The target is a DUF6869 domain-containing protein from Lysobacter, or possibly one domain of it: MSASDPKRTWVKAMPDQQPPMAEIAGAYVAALRSGTNYSHARFDPIDCWLDDRWDDLWLLIQSVSDLPEEIDSLTLATVAAGPLESLLSKAPASYADQVLAAARRSPRLAKMLTGVWPSSIAPETWIRVVEFCRKVPHPIDGTYQY

The starting binder is an antibody Fv with a heavy and a light chain: VH: QVQLQQSGADLVRPGASVKLSCTASGFDIRISAIHWVKQRPEQGLEWIGRILLLKSSIKYAPKFQDKATLTADTSSNTAYLQLSSLTSEDTAVYYCGRGNTIDSWGQGTTLTVSS VL: DIVMTQSQKLMSTSVGDRVSITCKASQIVEIYLAWYQQKPGQSPKPLIYLIFLRFTGVPDRFTGSGSGTDFTLTINNVQSDDLADYFCLQNYNGIITFGAGTKLELK

Predicted structure:
Amino acid sequence: MSASDPKRTWVKAMPDQQPPMAEIAGAYVAALRSGTNYSHARFDPIDCWLDDRWDDLWLLIQSVSDLPEEIDSLTLATVAAGPLESLLSKAPASYADQVLAAARRSPRLAKMLTGVWPSSIAPETWIRVVEFCRKVPHPIDGTYQY
Amino acid sequence: QVQLQQSGADLVRPGASVKLSCTASGFDIRISAIHWVKQRPEQGLEWIGRILLLKSSIKYAPKFQDKATLTADTSSNTAYLQLSSLTSEDTAVYYCGRGNTIDSWGQGTTLTVSS
Amino acid sequence: DIVMTQSQKLMSTSVGDRVSITCKASQIVEIYLAWYQQKPGQSPKPLIYLIFLRFTGVPDRFTGSGSGTDFTLTINNVQSDDLADYFCLQNYNGIITFGAGTKLELK
Repeated sequence: MSASDPKRTWVKAMPDQQPPMAEIAGAYVAALRSGTNYSHARFDPIDCWLDDRWDDLWLLIQSVSDLPEEIDSLTLATVAAGPLESLLSKAPASYADQVLAAARRSPRLAKMLTGVWPSSIAPETWIRVVEFCRKVPHPIDGTYQY
Repeated sequence: QVQLQQSGADLVRPGASVKLSCTASGFDIRISAIHWVKQRPEQGLEWIGRILLLKSSIKYAPKFQDKATLTADTSSNTAYLQLSSLTSEDTAVYYCGRGNTIDSWGQGTTLTVSS
Repeated sequence: DIVMTQSQKLMSTSVGDRVSITCKASQIVEIYLAWYQQKPGQSPKPLIYLIFLRFTGVPDRFTGSGSGTDFTLTINNVQSDDLADYFCLQNYNGIITFGAGTKLELK
């Protein structure tokens, strides 16, 4: 019953009109650049967090890293400190493996990862993240000095 | 190149307030935590608090909650420490530092509170 | 408050020696332990974070170790430039406290 909450399903997906995740990621980035909280009737990162929809949150993060346009450091830092940090701190530990593997293949995701804060991340996961980030050639300015 | 440039030495009377500044270059203060630390020879180093604009988060050490106010001005890339109701106990060197682990320190500002 | 205790206020050494400076936390701080160097009239300089990771530019003769509540900064092959105050910092739960420091001087 809770997994199929009609209100959340209705908000997340209007089946015949859901845009591709790339378009959702583009709109999300645009909202961040304008200094507004992202809110979209069909997809909301906060709902992914509240409802334990970690695959959807992870797909959003990857779709941001895959956008064709350039993304400024403040926007990357915002995604890092919000969705990516929430994923690393609250989702099952196997997501850290997926994040690190994807970051090895994506320079933008690697850069984004340098903006994550240790806050609620398990210590063993945090050490793995830091050791990866020490090797990132172009970290977000103003993060850890590796 | 990351640098934190602090305001110059200040001499103030008891009961006044003062606002110390820390201007960042080489990074955007919205992205990093900015910490403030008090140092006196006999008392060592004391953490005052930190401001992290990206997460809308300000934390204070309990000892400083009623003494210190942390603010920032993103247009000038500058963080501020305001100290109120100054007493001789506030005579110290004040440092700003950046990052979750403090990885860069400003040069320090000497504050002297004297009657 | 988590109290950080450095039991030795002053240590005398000779160039070429190995020195160990200790820091004890009043409660478990997990991995959130760092070491700093400070010379008179200067701001602190970072050495070690997360117990054992060196900040960029720190020579490998500086090493950190320990766990839980007991931490050690080891300086191998002490140089005259290493004569300074050394202090630990903990950042567990987002509240920072410092050790009182250990001054390292020549015999």

Numbering runs sequentially along each chain and follows no antibody scheme. Each effect reported here is computed from a predicted structure; nothing is measured.

The site combines helices and loops. The heavy chain meets the target's helical surface from L74 to E85, the loop around W117, and the tail beginning at I140. The light chain lies along the target helix from P123 to R134. Each design modifies the baseline, meaning the best design so far.

The first design is light Y32F, in CDR-L1, where the tyrosine only grazes target I121, P123 and W126. It comes out far behind in the prediction, and the complex cannot be modelled reliably. Phenylalanine keeps the ring and removes the hydroxyl, so that group appears to matter, although the contacts do not show why.

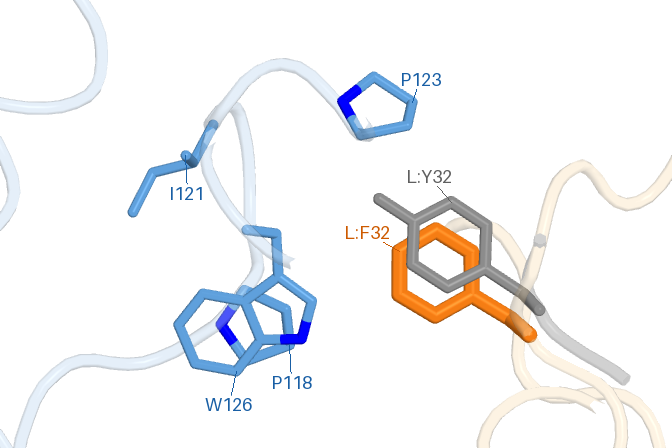
Light Y32F beside target P118, I121, P123 and W126, with the old side chain gray, the new one orange and the target residues blue. These views use one predicted model apiece and draw its polar contacts as dashes; only those that persist from model to model count as bonds in the text.

The next design combines heavy G26S and S32R in CDR-H1 with heavy L54T in CDR-H2. G26 has no consistent contact, S32 hydrogen-bonds to the backbone of target G142, and L54 rests on target A77, T78 and A81. The combination is predicted to be strongly deleterious, with no dependable binding geometry. Arginine may crowd the target's tail, or threonine may cover the helix poorly, but the effects cannot be separated.

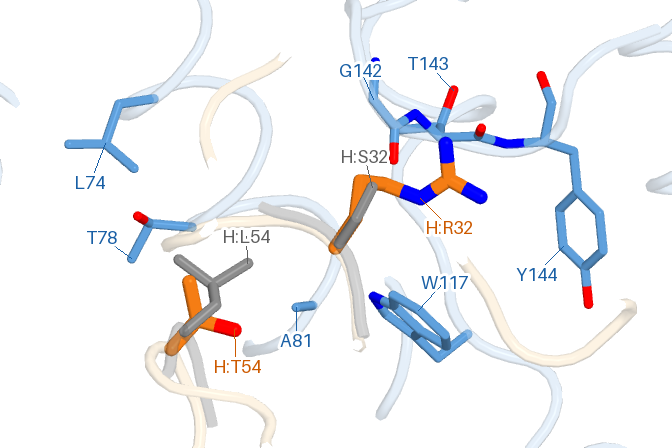
Heavy S32R and L54T, overlaid on the baseline pose, with target L74, T78, A81, W117 and G142 to Y144.

Heavy R30V replaces a CDR-H1 arginine that lies against target L74. The prediction puts this design far behind the baseline and leaves its placement uncertain. Arginine has a long nonpolar stem, and the short, branched valine may lack its reach or alter the loop's shape.

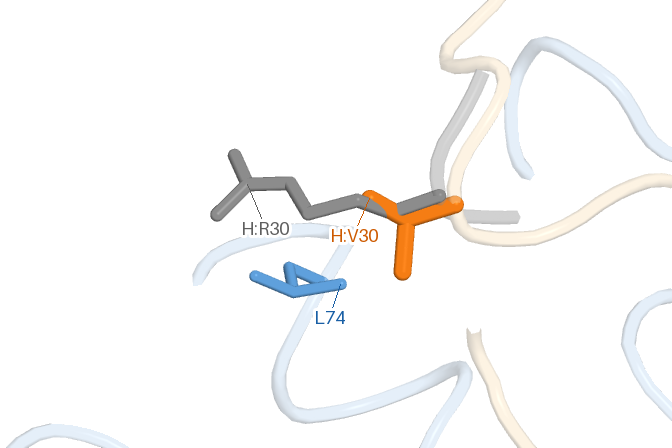
Heavy R30V, overlaid on the baseline pose, with target L74.

Heavy A33S adds a hydroxyl to a CDR-H1 alanine that sits against target W117. The substitution is predicted to be deleterious. Serine still touches the tryptophan, and heavy K55 now does too, so lost contact is not the explanation. More likely, the hydroxyl is partly shielded from water without a compensating hydrogen bond.

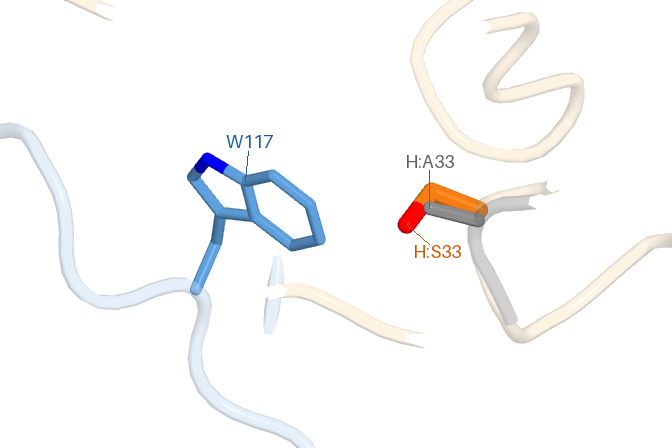
Heavy A33S with target W117.

Light Y49L changes a framework tyrosine that contacts target V130 and hydrogen-bonds to target R134. This design comes out behind. Leucine cannot make that bond and only brushes V130. Elsewhere, heavy K55 gains contact with target W117 and light L53 with target E131, while heavy L54 loses target A81. Tyrosine probably suits this spot by offering both a broad ring and a polar tip.

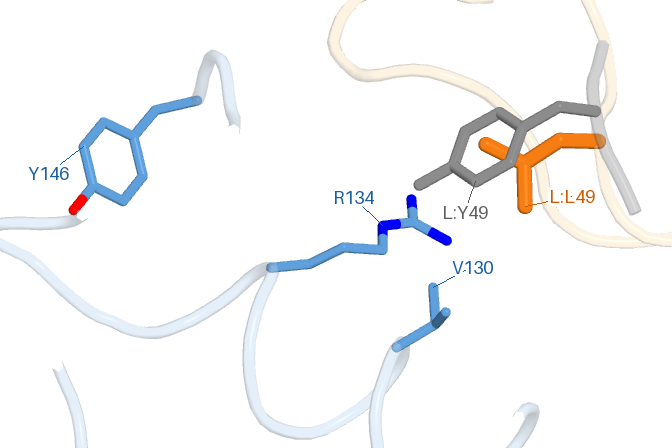
Light Y49L with target V130, R134 and Y146.

Heavy L54K puts a charge in place of the leucine covering target A77, T78 and A81. The predicted effect is strongly deleterious, and no trustworthy arrangement of the complex emerges. These small, uncharged helix residues offer lysine no countercharge, so the patch probably prefers a nonpolar partner. The earlier design containing heavy L54T is consistent with that reading.

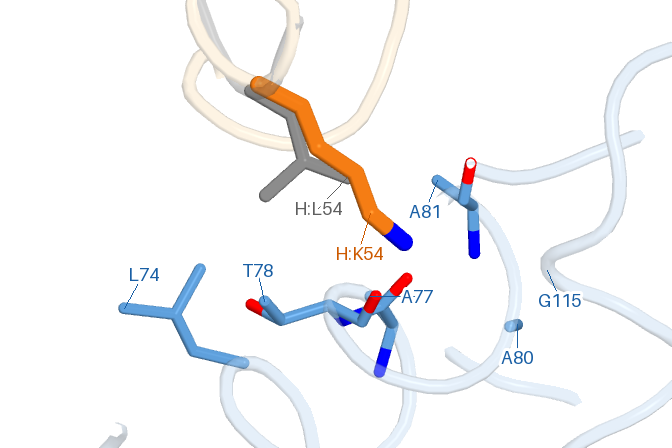
Heavy L54K, overlaid on the baseline pose, with target L74, A77, T78, A80, A81 and G115.

Light Y32S returns to the tyrosine at the edge of target I121, P123 and W126, this time keeping a hydroxyl and dropping the ring. It falls far behind in the prediction, with no reliable model of its contacts. Taken with Y32F, this suggests that neither a ring nor a hydroxyl alone replaces tyrosine, which may help organize the binder's own loops.

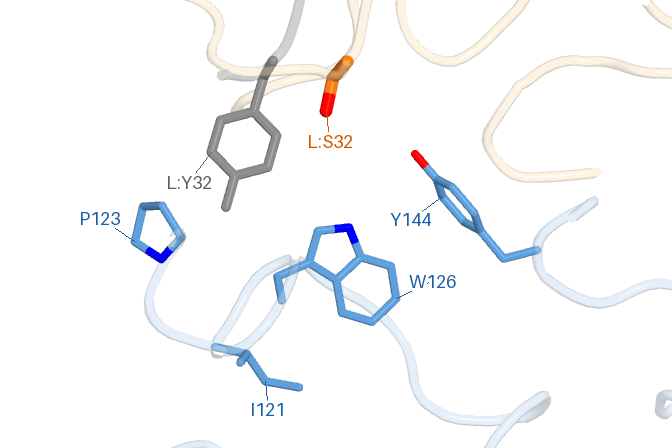
Light Y32S with target I121, P123, W126 and Y144.

Light L50V shortens a CDR-L2 leucine nestled against target W126 and V130. The substitution is predicted to be highly deleterious, and the binder can no longer be placed with confidence. Valine is also hydrophobic, so the likely issue is shape: it branches nearer the backbone and may not reach the helix.

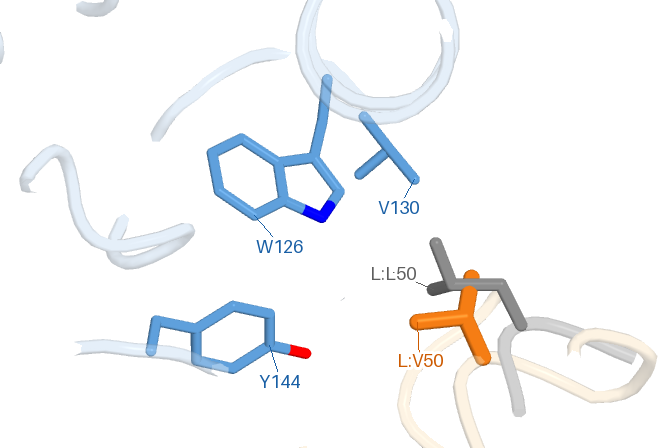
Light L50V with target W126, V130 and Y144.

Light N91H alters a CDR-L3 asparagine that has no persistent contact with the target. It comes out ahead in the prediction and becomes the baseline. Histidine makes no persistent contact either, although heavy K55 now leans on target W117. That contact also appeared in designs that fell behind, so it hardly explains the gain. An indirect effect on neighboring loops is possible.

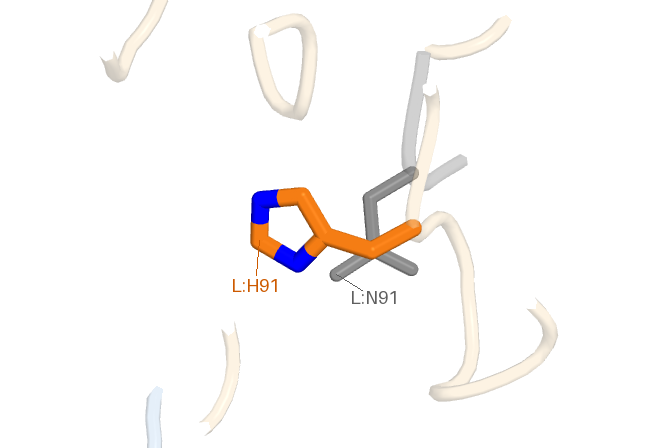
Light N91H, with no target residue near enough to be drawn.

With light H91 in place, heavy S32K replaces the serine that touches target G142 and hydrogen-bonds to its backbone. The design lands far behind the baseline, and its predicted geometry is unreliable. A close approach to the target backbone probably leaves little room for a long, positively charged side chain, which would also fit the design containing heavy S32R.

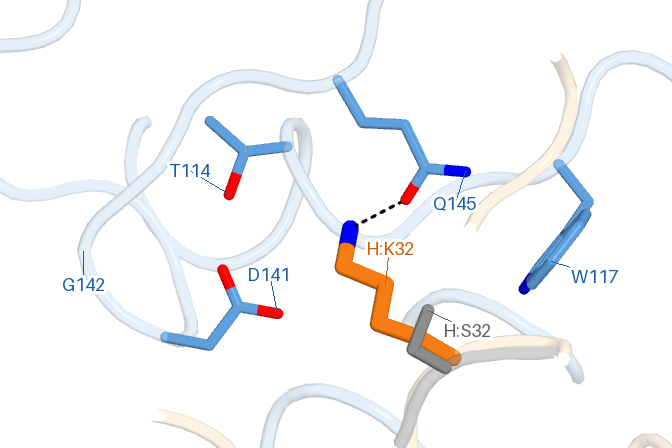
Heavy S32K with target T114, W117, D141, G142 and Q145.

Heavy L52F exchanges a CDR-H2 leucine on target W117 for an aromatic residue. The substitution is predicted to be beneficial and joins light N91H in the baseline. Phenylalanine contacts the same tryptophan, so the gain plausibly comes from a better fit between the rings.

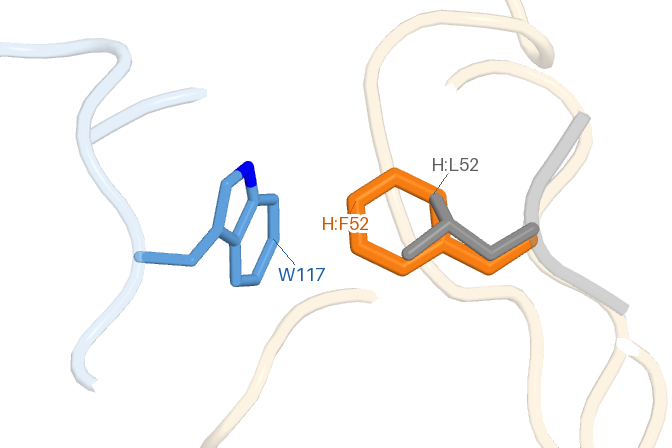
Heavy L52F with target W117.

Another design joins heavy N100V in CDR-H3 to light R54Q and F55H in CDR-L2. In the baseline, heavy N100 contacts target W117 and P118, light R54 hydrogen-bonds through its backbone to target R134, and light F55 rests on target Y146. The design comes out ahead in the prediction, and all three substitutions are carried forward.

Heavy V100 keeps the asparagine's contacts and adds target Y144. Light Q54 retains the backbone bond, while light H55 only skims target Q145. Heavy R98 gains a hydrogen bond to the backbone of target T143, whereas light I31 and Y32 ease away from target W126 and P118, respectively. Valine may suit its ring-lined surroundings, and glutamine may relieve charge repulsion near target R134, but no single substitution can take the credit.

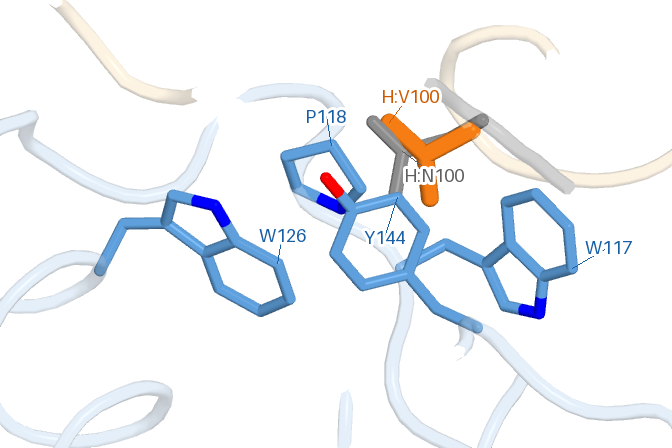
Heavy N100V with target W117, P118, W126 and Y144.

Heavy T101S removes a methyl group from a CDR-H3 threonine in marginal contact with target Y144. It is predicted to be roughly neutral, so the baseline keeps threonine. Serine has no lasting contact with the target, which suggests that the original touch contributes little.

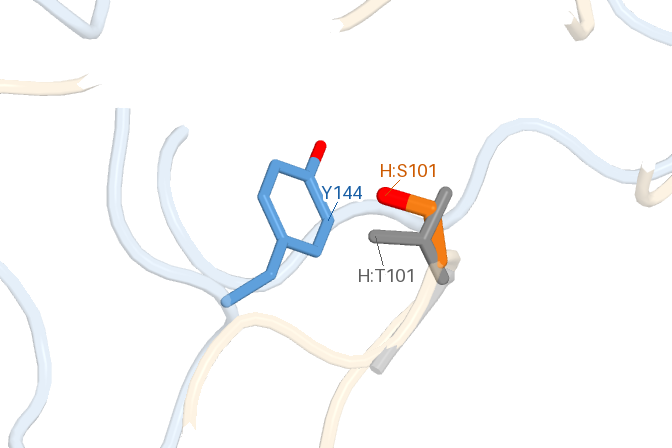
Heavy T101S with target Y144.

Light Y32K replaces the tyrosine that now lies loosely beside target P118, I121, P123 and W126. The prediction places it behind the baseline. Lysine hydrogen-bonds to the backbone of target S119, and heavy S32 regains its bond to the backbone of target G142. These bonds apparently do not make up for the tyrosine. The setback is smaller than with phenylalanine or serine, but the baseline differs, so lysine is not necessarily the better substitute.

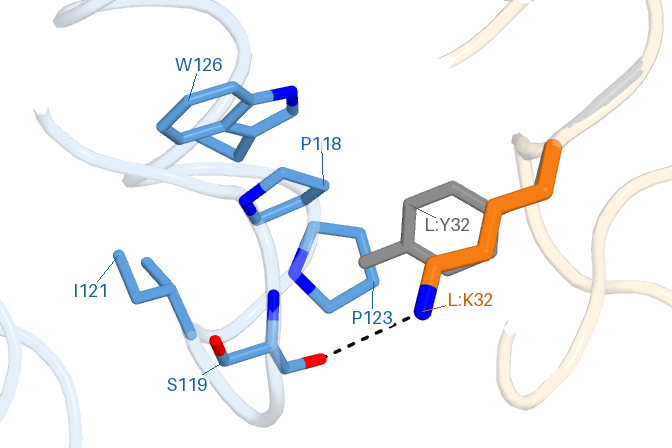
Light Y32K with target P118, S119, I121, P123 and W126.

Heavy I31L in CDR-H1 is combined with heavy R98S and D103L in CDR-H3. I31 contacts target S73, L74, A77 and I140, R98 hydrogen-bonds to the backbone of target G142 and T143, and D103 to that of target Q145. The set is predicted to be about neutral and is not kept. Heavy L31 touches target L74 and D141. Target Q145 is now grazed by heavy S98, contacted by heavy L103 and hydrogen-bonded by heavy S32. The new interactions may offset the lost backbone bonds, though the individual effects are unknown.

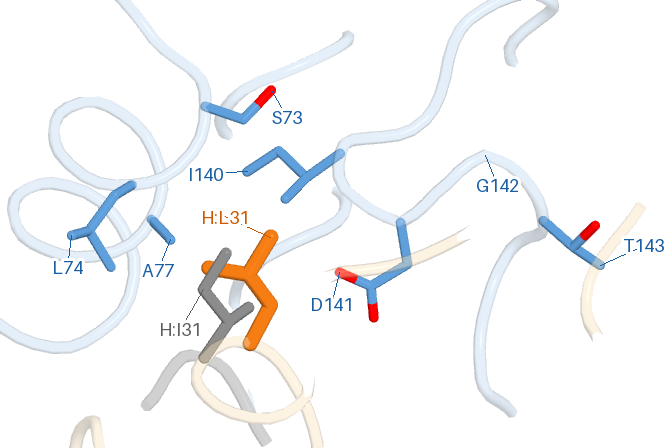
Heavy I31L with target S73, L74, A77 and I140 to T143.

The best design overall carries heavy L52F and N100V with light R54Q, F55H and N91H. It comes out far ahead of the start in the prediction, and its interface is modelled with confidence. Its sequence is: VH: QVQLQQSGADLVRPGASVKLSCTASGFDIRISAIHWVKQRPEQGLEWIGRIFLLKSSIKYAPKFQDKATLTADTSSNTAYLQLSSLTSEDTAVYYCGRGVTIDSWGQGTTLTVSS VL: DIVMTQSQKLMSTSVGDRVSITCKASQIVEIYLAWYQQKPGQSPKPLIYLIFLQHTGVPDRFTGSGSGTDFTLTINNVQSDDLADYFCLQHYNGIITFGAGTKLELK

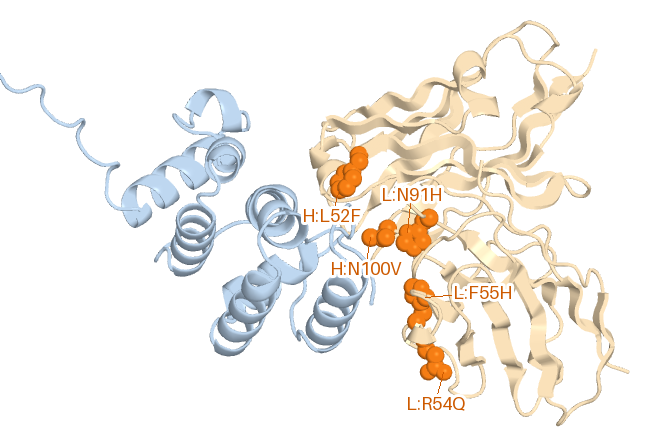
The whole final complex, with the target pale blue, the binder pale orange and side chains that differ from the start as orange spheres.

Against this target, the predictions favor nonpolar side chains around target W117: alanine over serine at heavy 33, phenylalanine over leucine at heavy 52, and possibly valine at heavy 100, whose support is shared with light Q54 and H55. On the helical surface from target L74 to E85, they favor the long arginine at heavy 30 and leucine at heavy 54, with heavy K55 supplying a modelled salt bridge to E85. Along target W126 to R134, they favor tyrosine at light 49 and leucine at light 50. Light Y32 and H91 are preferred despite little or no direct contact.

Heavy R98 and D103 hold the backbone of the target's tail in the model, although replacing them together with heavy I31 is tolerated, as is serine at heavy 101. The predictions argue against long, positively charged residues at heavy 32 or 54, against shortening heavy 30 or light 50 to valine, and against giving up the tyrosines at light 32 and 49.